How does a binder grip a surface rich in flexible methionines and other greasy side chains, with few charges to steer it? That is the problem at this site on a DUF3617 domain-containing protein from an unclassified Sphingomonas.

Target sequence: MAMGMRAFAAWFVPAAMLAAGAAQAGPIQPGLWEITSRVETISIPNAPPAVAQAMRGRPTSIRSCVTPDQAQQGPREMMKGDKSCTVTRYRMVGGAFDSEITCKRPTGTMTASSSGRYTPTSFTARSQTKATGQMAMAMTATLSGKRVGPCK

Starting nanobody: QVQLVESGGGLVQAGGSLRLSCAASRRGATILAMAWFRQAPGKEREFVAKIIIAESYTTYGDSVKGRFTISRDNAEYLVYLQMDSLKPEDTAVYYCAALALMILPMGPEFSEYWGQGTQVTVSS

The two are predicted to dock like this:
Amino acid sequence: MAMGMRAFAAWFVPAAMLAAGAAQAGPIQPGLWEITSRVETISIPNAPPAVAQAMRGRPTSIRSCVTPDQAQQGPREMMKGDKSCTVTRYRMVGGAFDSEITCKRPTGTMTASSSGRYTPTSFTARSQTKATGQMAMAMTATLSGKRVGPCK
Amino acid sequence: QVQLVESGGGLVQAGGSLRLSCAASRRGATILAMAWFRQAPGKEREFVAKIIIAESYTTYGDSVKGRFTISRDNAEYLVYLQMDSLKPEDTAVYYCAALALMILPMGPEFSEYWGQGTQVTVSS
């Protein structure tokens, strides 16, 4: 192969072509994530204080598989199976993110917003949720997440 | 995801009783509340009863208060609607619903899940 650079220039712009693919390094890395949340405040109309107290401060952890498409496209891809919800705001750049989702249901309207910071393998966030109607409630929560391995 | 399976619907005479069941399965979700709604032909969906899983706190729609009782199994997401003193006006498709907290990488999200419904028919 002569250094005439003929195959060199044409065939090896591969980063741009590979960057269009699925496993593209997005804001967060796909894989198995462990996500912990804690309800900080919750208000349920007309419920006794004991109900809200039982829901507050209880940490909950789950593991969730984040696919390459979800890592790249975020809540829009995660919500694509639910036509009653719309992502009304989403930004994830420079280690900071925020999002807002609004859902219209027979029981009323639910709005959830989140903001926080991330790395490819971790995040922290605060969220607010307000639902109207017969399932009415308002909640704030803190979250953290870390990637713990590949999806199985 | 939360999947809801209803059972117990059927035909009953006025003054009779019927018990509906709703079983919820979950993956990566915490169910906060479960509820029953009903829809008669040509009418909007009407709230019947709700139970908030924490403390088993219950509320009822005005049209069924005193006649219907919602309850749950302590160890499972299994909810019952005991319907007593049934009236022809109670004829409807009864839907089980769940409000769940989903934890996603971008934050927690409430989602509502619905069963397919079960028919209750009260004859005069």

All structures and all effects of swaps are computed, not measured. Numbering runs sequentially along each chain, without an antibody scheme, and every swap is in the binder.

## Mutant 1: Y57K and L101N

In CDR2, Tyr57 hydrogen-bonds to the target's Asn46 backbone and lies against its Ala47, Pro48 and Val51. In CDR3, Leu101 grazes target Met139. Predicted binding deteriorates sharply after Y57K and L101N. No reliable pose emerges. Losing the aromatic ring is a plausible cause, but the pair cannot be separated.

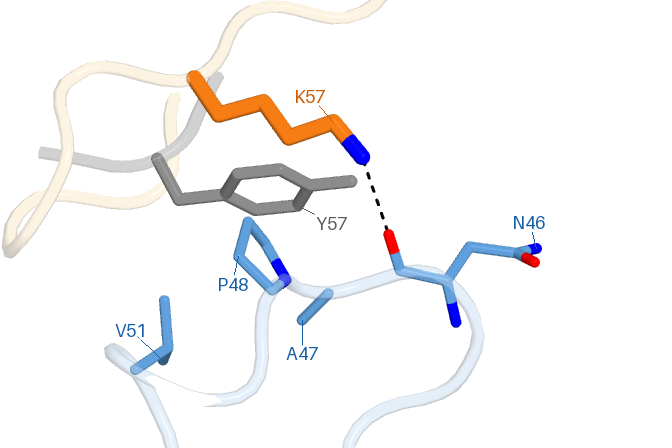
Y57K beside target Asn46, Ala47, Pro48 and Val51, with the old side chain gray, the new one orange and target residues blue. In every panel, a dashed line is a polar contact in that particular model; the text counts only contacts that most of the models share.

## Mutant 2: L32V and I52L

Leu32 in CDR1 touches target Met55 and Met137, while Ile52 in CDR2 meets target Ile44 and Val51. Together, L32V and I52L are predicted to be neutral for binding. The pose shifts but both positions keep their partners, suggesting some freedom in aliphatic shape.

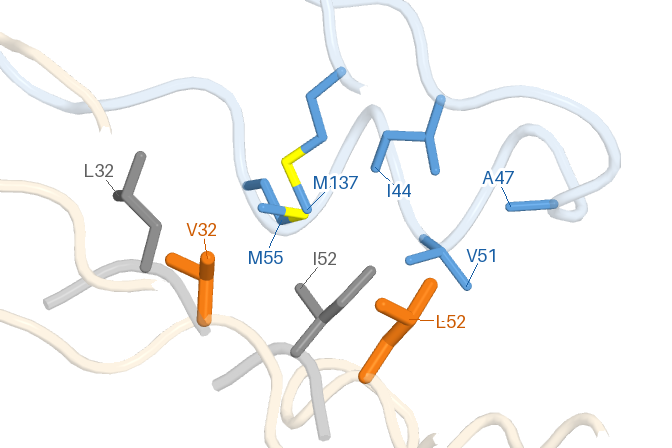
L32V and I52L among target Ile44, Val51, Met55 and Met137.

## Mutant 3: K50Y

Lys50 in CDR2 hydrogen-bonds to the target's Gln134 backbone and rests on its Met135. In the K50Y mutant, the modelled interaction is about as strong as before. Tyr50 meets target Met55 in a different pose, so a similar outcome need not mean similar contacts.

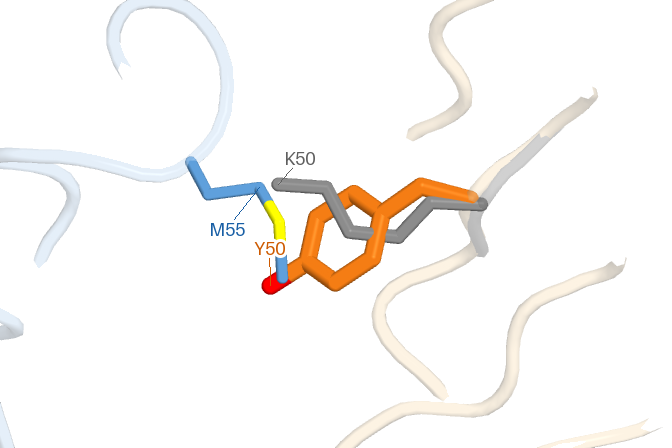
K50Y near target Met55, with the old binder laid onto the new pose.

## Mutant 4: I52A

This swap trims the side chain that meets target Ile44 and Val51. The call for I52A is that predicted binding is down. The binder cannot be placed with confidence. Since leucine was tolerated, alanine is probably too short for this hydrophobic patch.

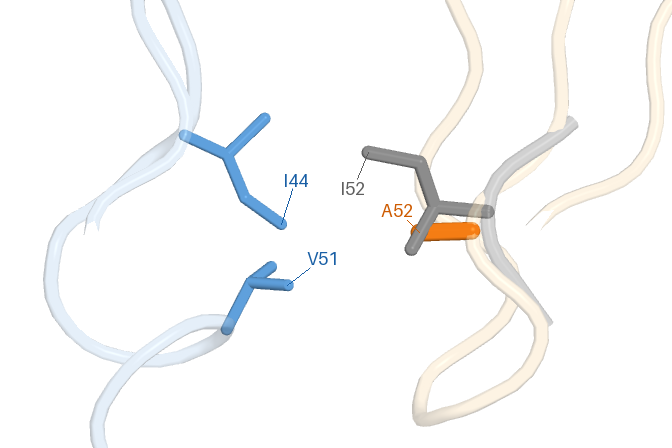
I52A beside target Ile44 and Val51.

## Mutant 5: E112A

Glu112 in CDR3 lies against target Arg105 and Thr107, hydrogen-bonding to the latter. The E112A mutant shows poorer computed binding. There is no dependable pose to inspect, but alanine can neither make that side-chain bond nor complement arginine's charge, which may explain the loss.

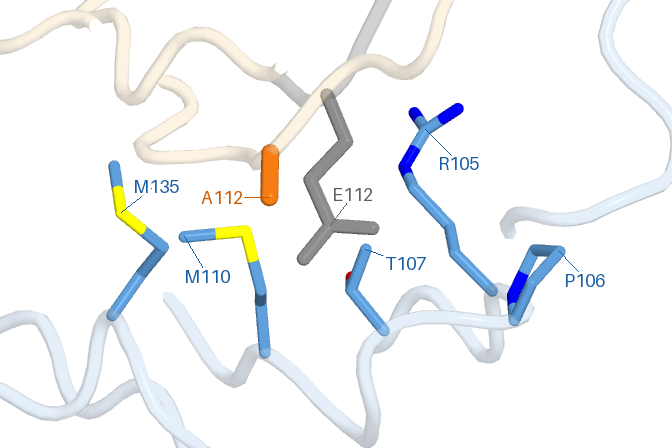
E112A near target Arg105, Pro106 and Thr107.

## Mutant 6: G107V

Gly107 in CDR3 only brushes target Ser114 and Leu143. G107V is expected to bind on par with the baseline, still the starting nanobody. Val107 reaches target Pro75, while binder Ala35 loses target Met135; gain and loss may cancel.

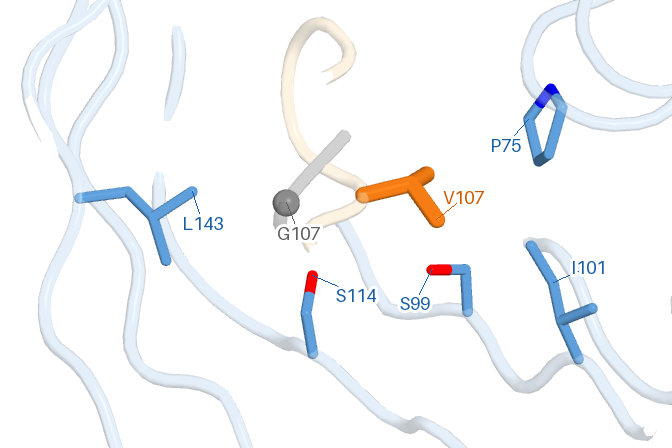
G107V among target Pro75, Ser114 and Leu143.

## Mutant 7: G107I

The same glycine, scarcely touching target Ser114 and Leu143, now becomes isoleucine. Predicted binding improves greatly after G107I, making this the baseline. In a shifted pose, Ile107 sits on target strand residues Ile101, Ala112 and Ser114, and binder Glu109 gains a salt bridge to target Arg105. One carbon larger than valine, isoleucine may fill space that valine cannot.

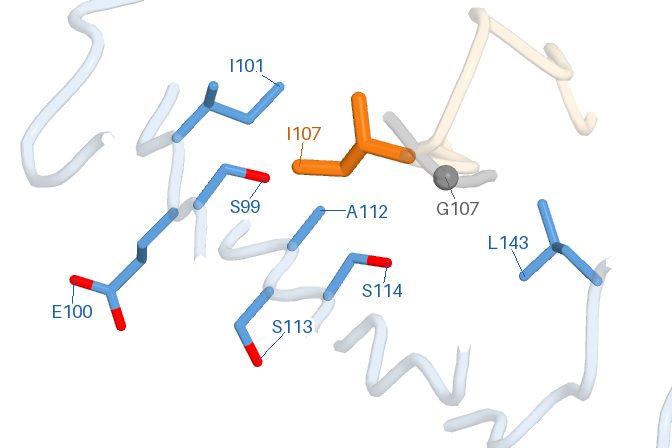
G107I among target Ile101, Ala112, Ser114 and Leu143.

## Mutant 8: E109D and F110Y

Besides its salt bridge, CDR3's Glu109 touches target Met79, Ile101 and Met110. Its neighbour Phe110 covers target Thr129, Lys130, Ala131, Met137 and Met139. E109D with F110Y is predicted to be unfavorable for binding. Asp109 loses the bridge, and Tyr110 lies against target Met110 instead. Either the shorter acid or the added hydroxyl could be responsible.

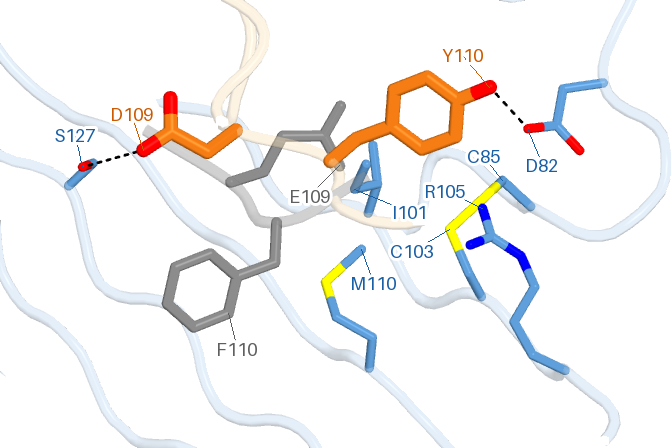
E109D and F110Y near target Ile101, Arg105 and Met110, with the old binder laid onto the new pose.

## Mutant 9: I107E

This swap puts a charge where Ile107 meets target Ile101, Ala112 and Ser114. In the I107E mutant, the modelled interaction is weakened. Glu107 touches target Pro75 and Ile101 and hydrogen-bonds to target Ser99, but binder Glu109 loses its salt bridge. The new bond probably does not repay the cost of taking a carboxylate out of water.

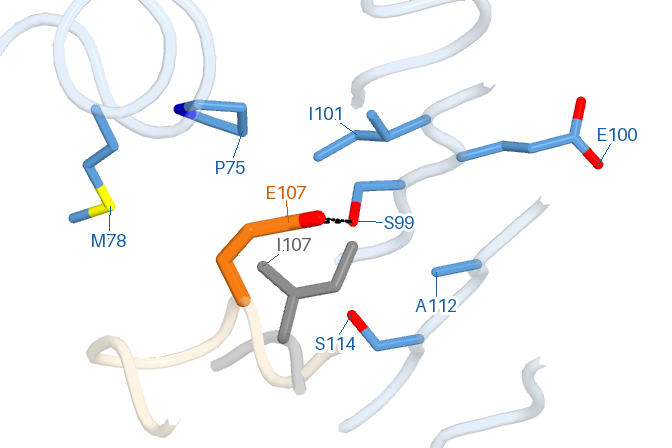
I107E among target Pro75, Ser99, Ile101 and Ser114.

## Mutant 10: Y57Q

Tyr57, bonded to the target's Asn46 backbone and resting on its Ala47, Pro48 and Val51, now changes alone. The call for Y57Q is that predicted binding is far down. Gln57 hydrogen-bonds to target Arg58 in a different pose. As with lysine earlier, a flexible polar chain seems a poor substitute for the ring.

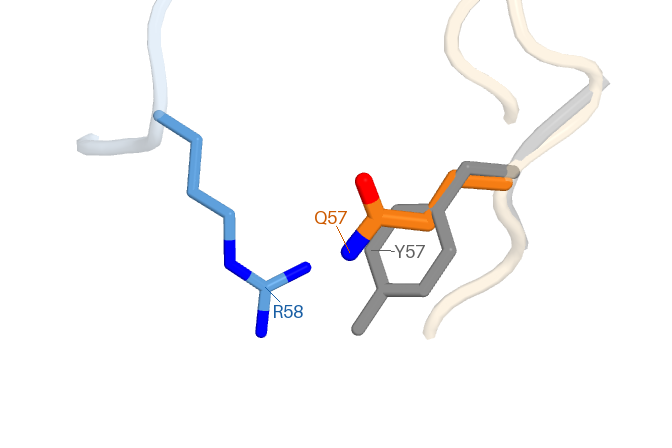
Y57Q near target Arg58, with the old binder laid onto the new pose.

## Mutant 11: G28D and L32M

In CDR1, Gly28 has no steady partner, while Leu32 touches target Met55 and Met137. The G28D and L32M mutant shows better predicted binding and becomes the baseline. Asp28 just grazes target Ile62, and Met32 keeps leucine's partners. These contacts do not explain the gain.

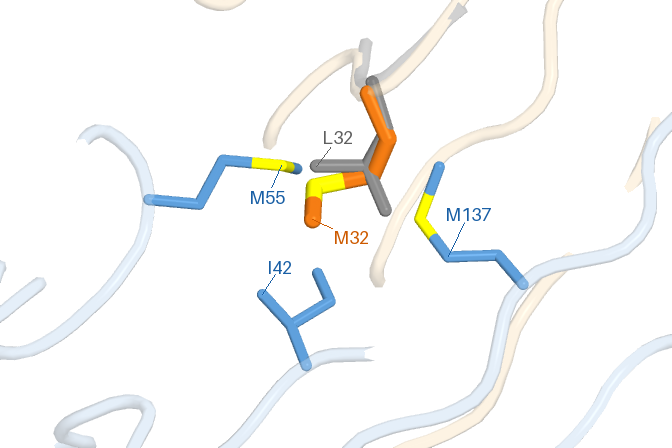
L32M beside target Ile42, Met55 and Met137.

## Mutant 12: L104N

Leu104 in CDR3 leans on target helix residue Met79. L104N is expected to bind far more weakly than the baseline. Asn104 meets target Met78 instead, binder Pro105 leaves target Ile35 and Met78, and binder Met32 loses target Met137. A polar amide among methionines probably unsettles the loop's fit.

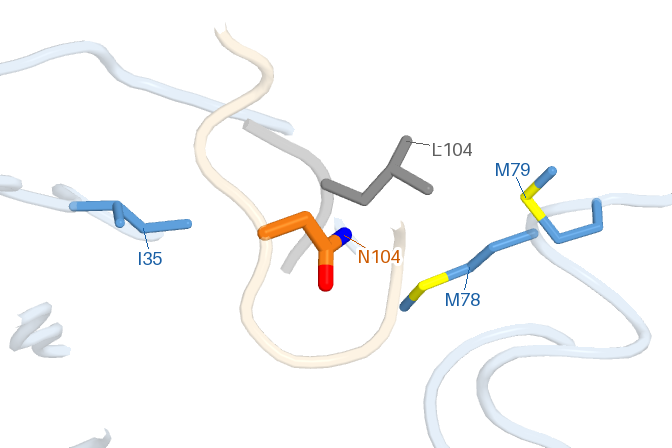
L104N near target Ile35, Met78 and Met79.

## Mutant 13: P108A

Pro108 in CDR3 contacts target Ser127, Met139 and Leu143, and its backbone hydrogen-bonds to target Thr129. Predicted binding improves after P108A, which joins the baseline. The Ala108 backbone bonds to target Ser127, and binder Ile103 gains target Ser37 and Leu143, although Glu109 loses its salt bridge. Removing proline frees a backbone NH and may help the loop settle against the target's strands.

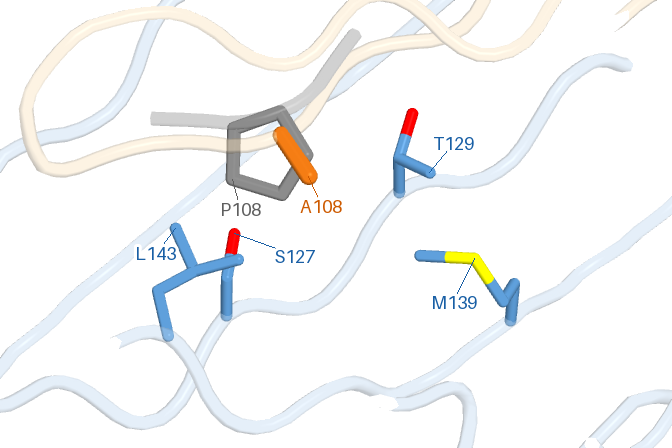
P108A among target Ser127, Thr129, Met139 and Leu143.

## Mutant 14: A35M and L99I

Ala35 in CDR1 touches target Met135, and Leu99 in CDR3 touches target Met137. A35M with L99I is computed to be unfavorable for binding. Both new residues meet target Met135, and binder Glu112 loses its bond to the target's Thr107 backbone. Crowding is possible, though neither swap is isolated.

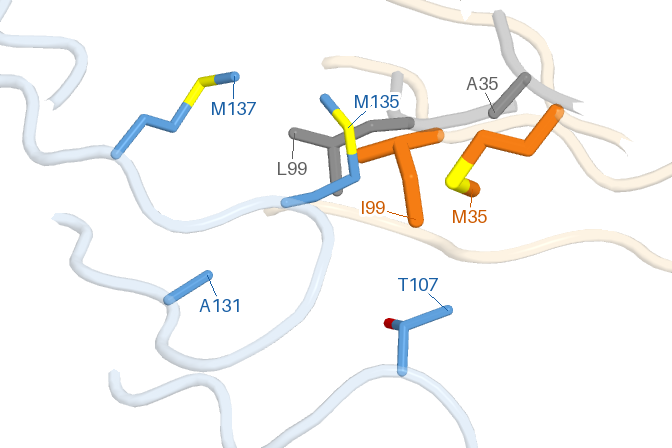
A35M and L99I near target Thr107, Met135 and Met137.

## Mutant 15: A54L and F110I

Binder Ala54 in CDR2 faces the target's own Ala54 and Met55. Phe110 covers the patch around target Met137, its backbone bonding to target Arg105 and Thr129. With A54L and F110I, the modelled interaction is weakened. Leu54 hardly reaches target Ala54, while Ile110 keeps most partners but loses target Ala138 and the Arg105 bond. Either change in fit could matter.

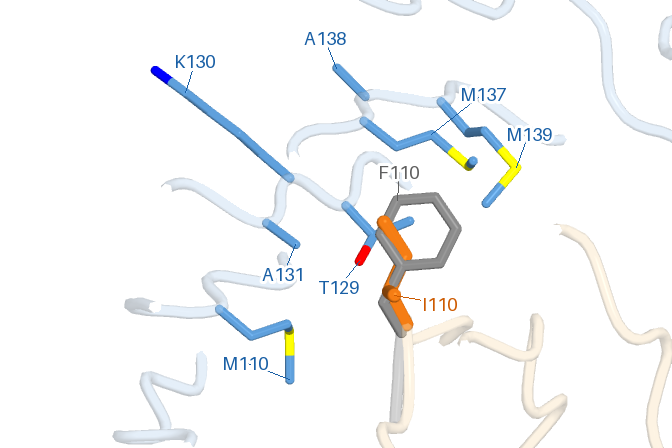
F110I among target Thr129, Ala131, Met137, Ala138 and Met139.

## Mutant 16: A54V

Binder Ala54, against target Ala54 and Met55, now changes alone. The call for A54V is that predicted binding is flat. Val54 keeps the same partners, so its extra bulk apparently fits without adding much.

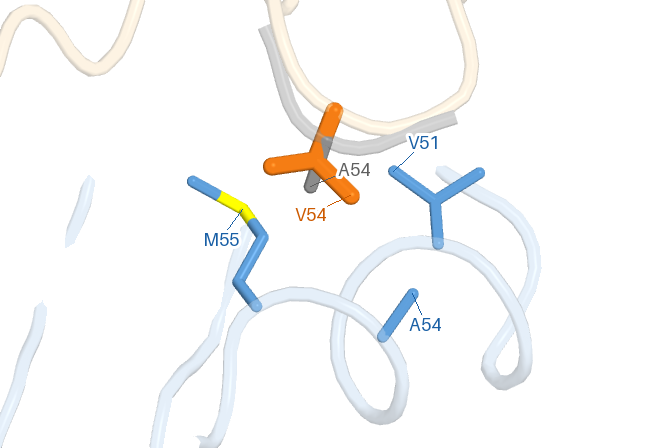
A54V beside target Val51, Ala54 and Met55.

## Mutant 17: M32L

Met32, touching target Met55 and Met137, returns to leucine. The M32L mutant shows essentially unchanged predicted binding, and the baseline stays. Leu32 keeps the same partners. This hints that Asp28 mattered in the earlier pair, although P108A has since changed the background.

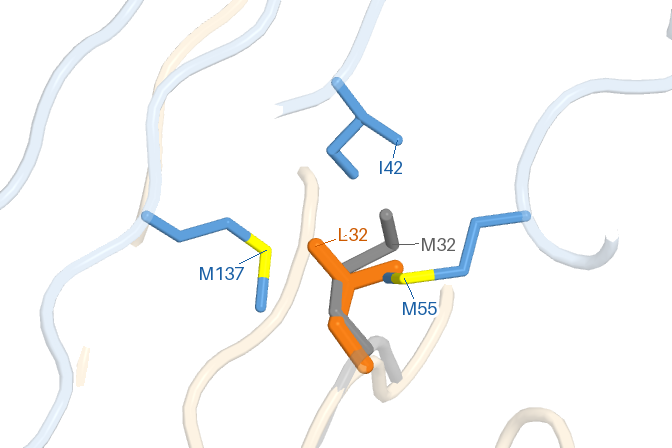
M32L beside target Ile42, Met55 and Met137.

## What the predictions favor

The best design is mutant 13, carrying G28D, L32M, G107I and P108A. It has a confidently modelled interface and is predicted to bind far better than the start.

Final sequence: QVQLVESGGGLVQAGGSLRLSCAASRRDATIMAMAWFRQAPGKEREFVAKIIIAESYTTYGDSVKGRFTISRDNAEYLVYLQMDSLKPEDTAVYYCAALALMILPMIAEFSEYWGQGTQVTVSS

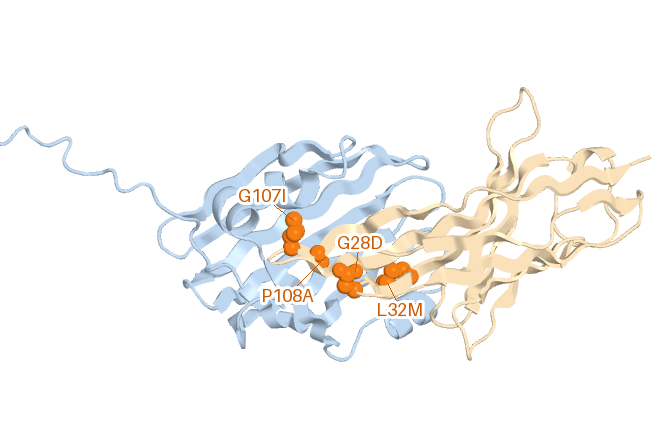
The final complex, with the target pale blue, the binder pale orange and side chains that differ from the start as orange spheres.

The predictions favor a largely hydrophobic CDR3 laid across the target's strands and methionines: isoleucine at binder position 107, leucine at 104, alanine over proline at 108, and probably phenylalanine at 110, which was changed only in pairs. Binder Glu112 supplies a polar anchor at target Thr107, whereas the salt bridge from binder Glu109 appears dispensable.

In CDR2, they favor tyrosine at 57 and a sizeable aliphatic residue at 52. Binder position 32 accepts several hydrophobic side chains, and 54 takes alanine or valine. They argue against charge at 107, a polar amide at 104, trimming 52 or 112 to alanine, and trading the ring at 57 for a flexible polar chain.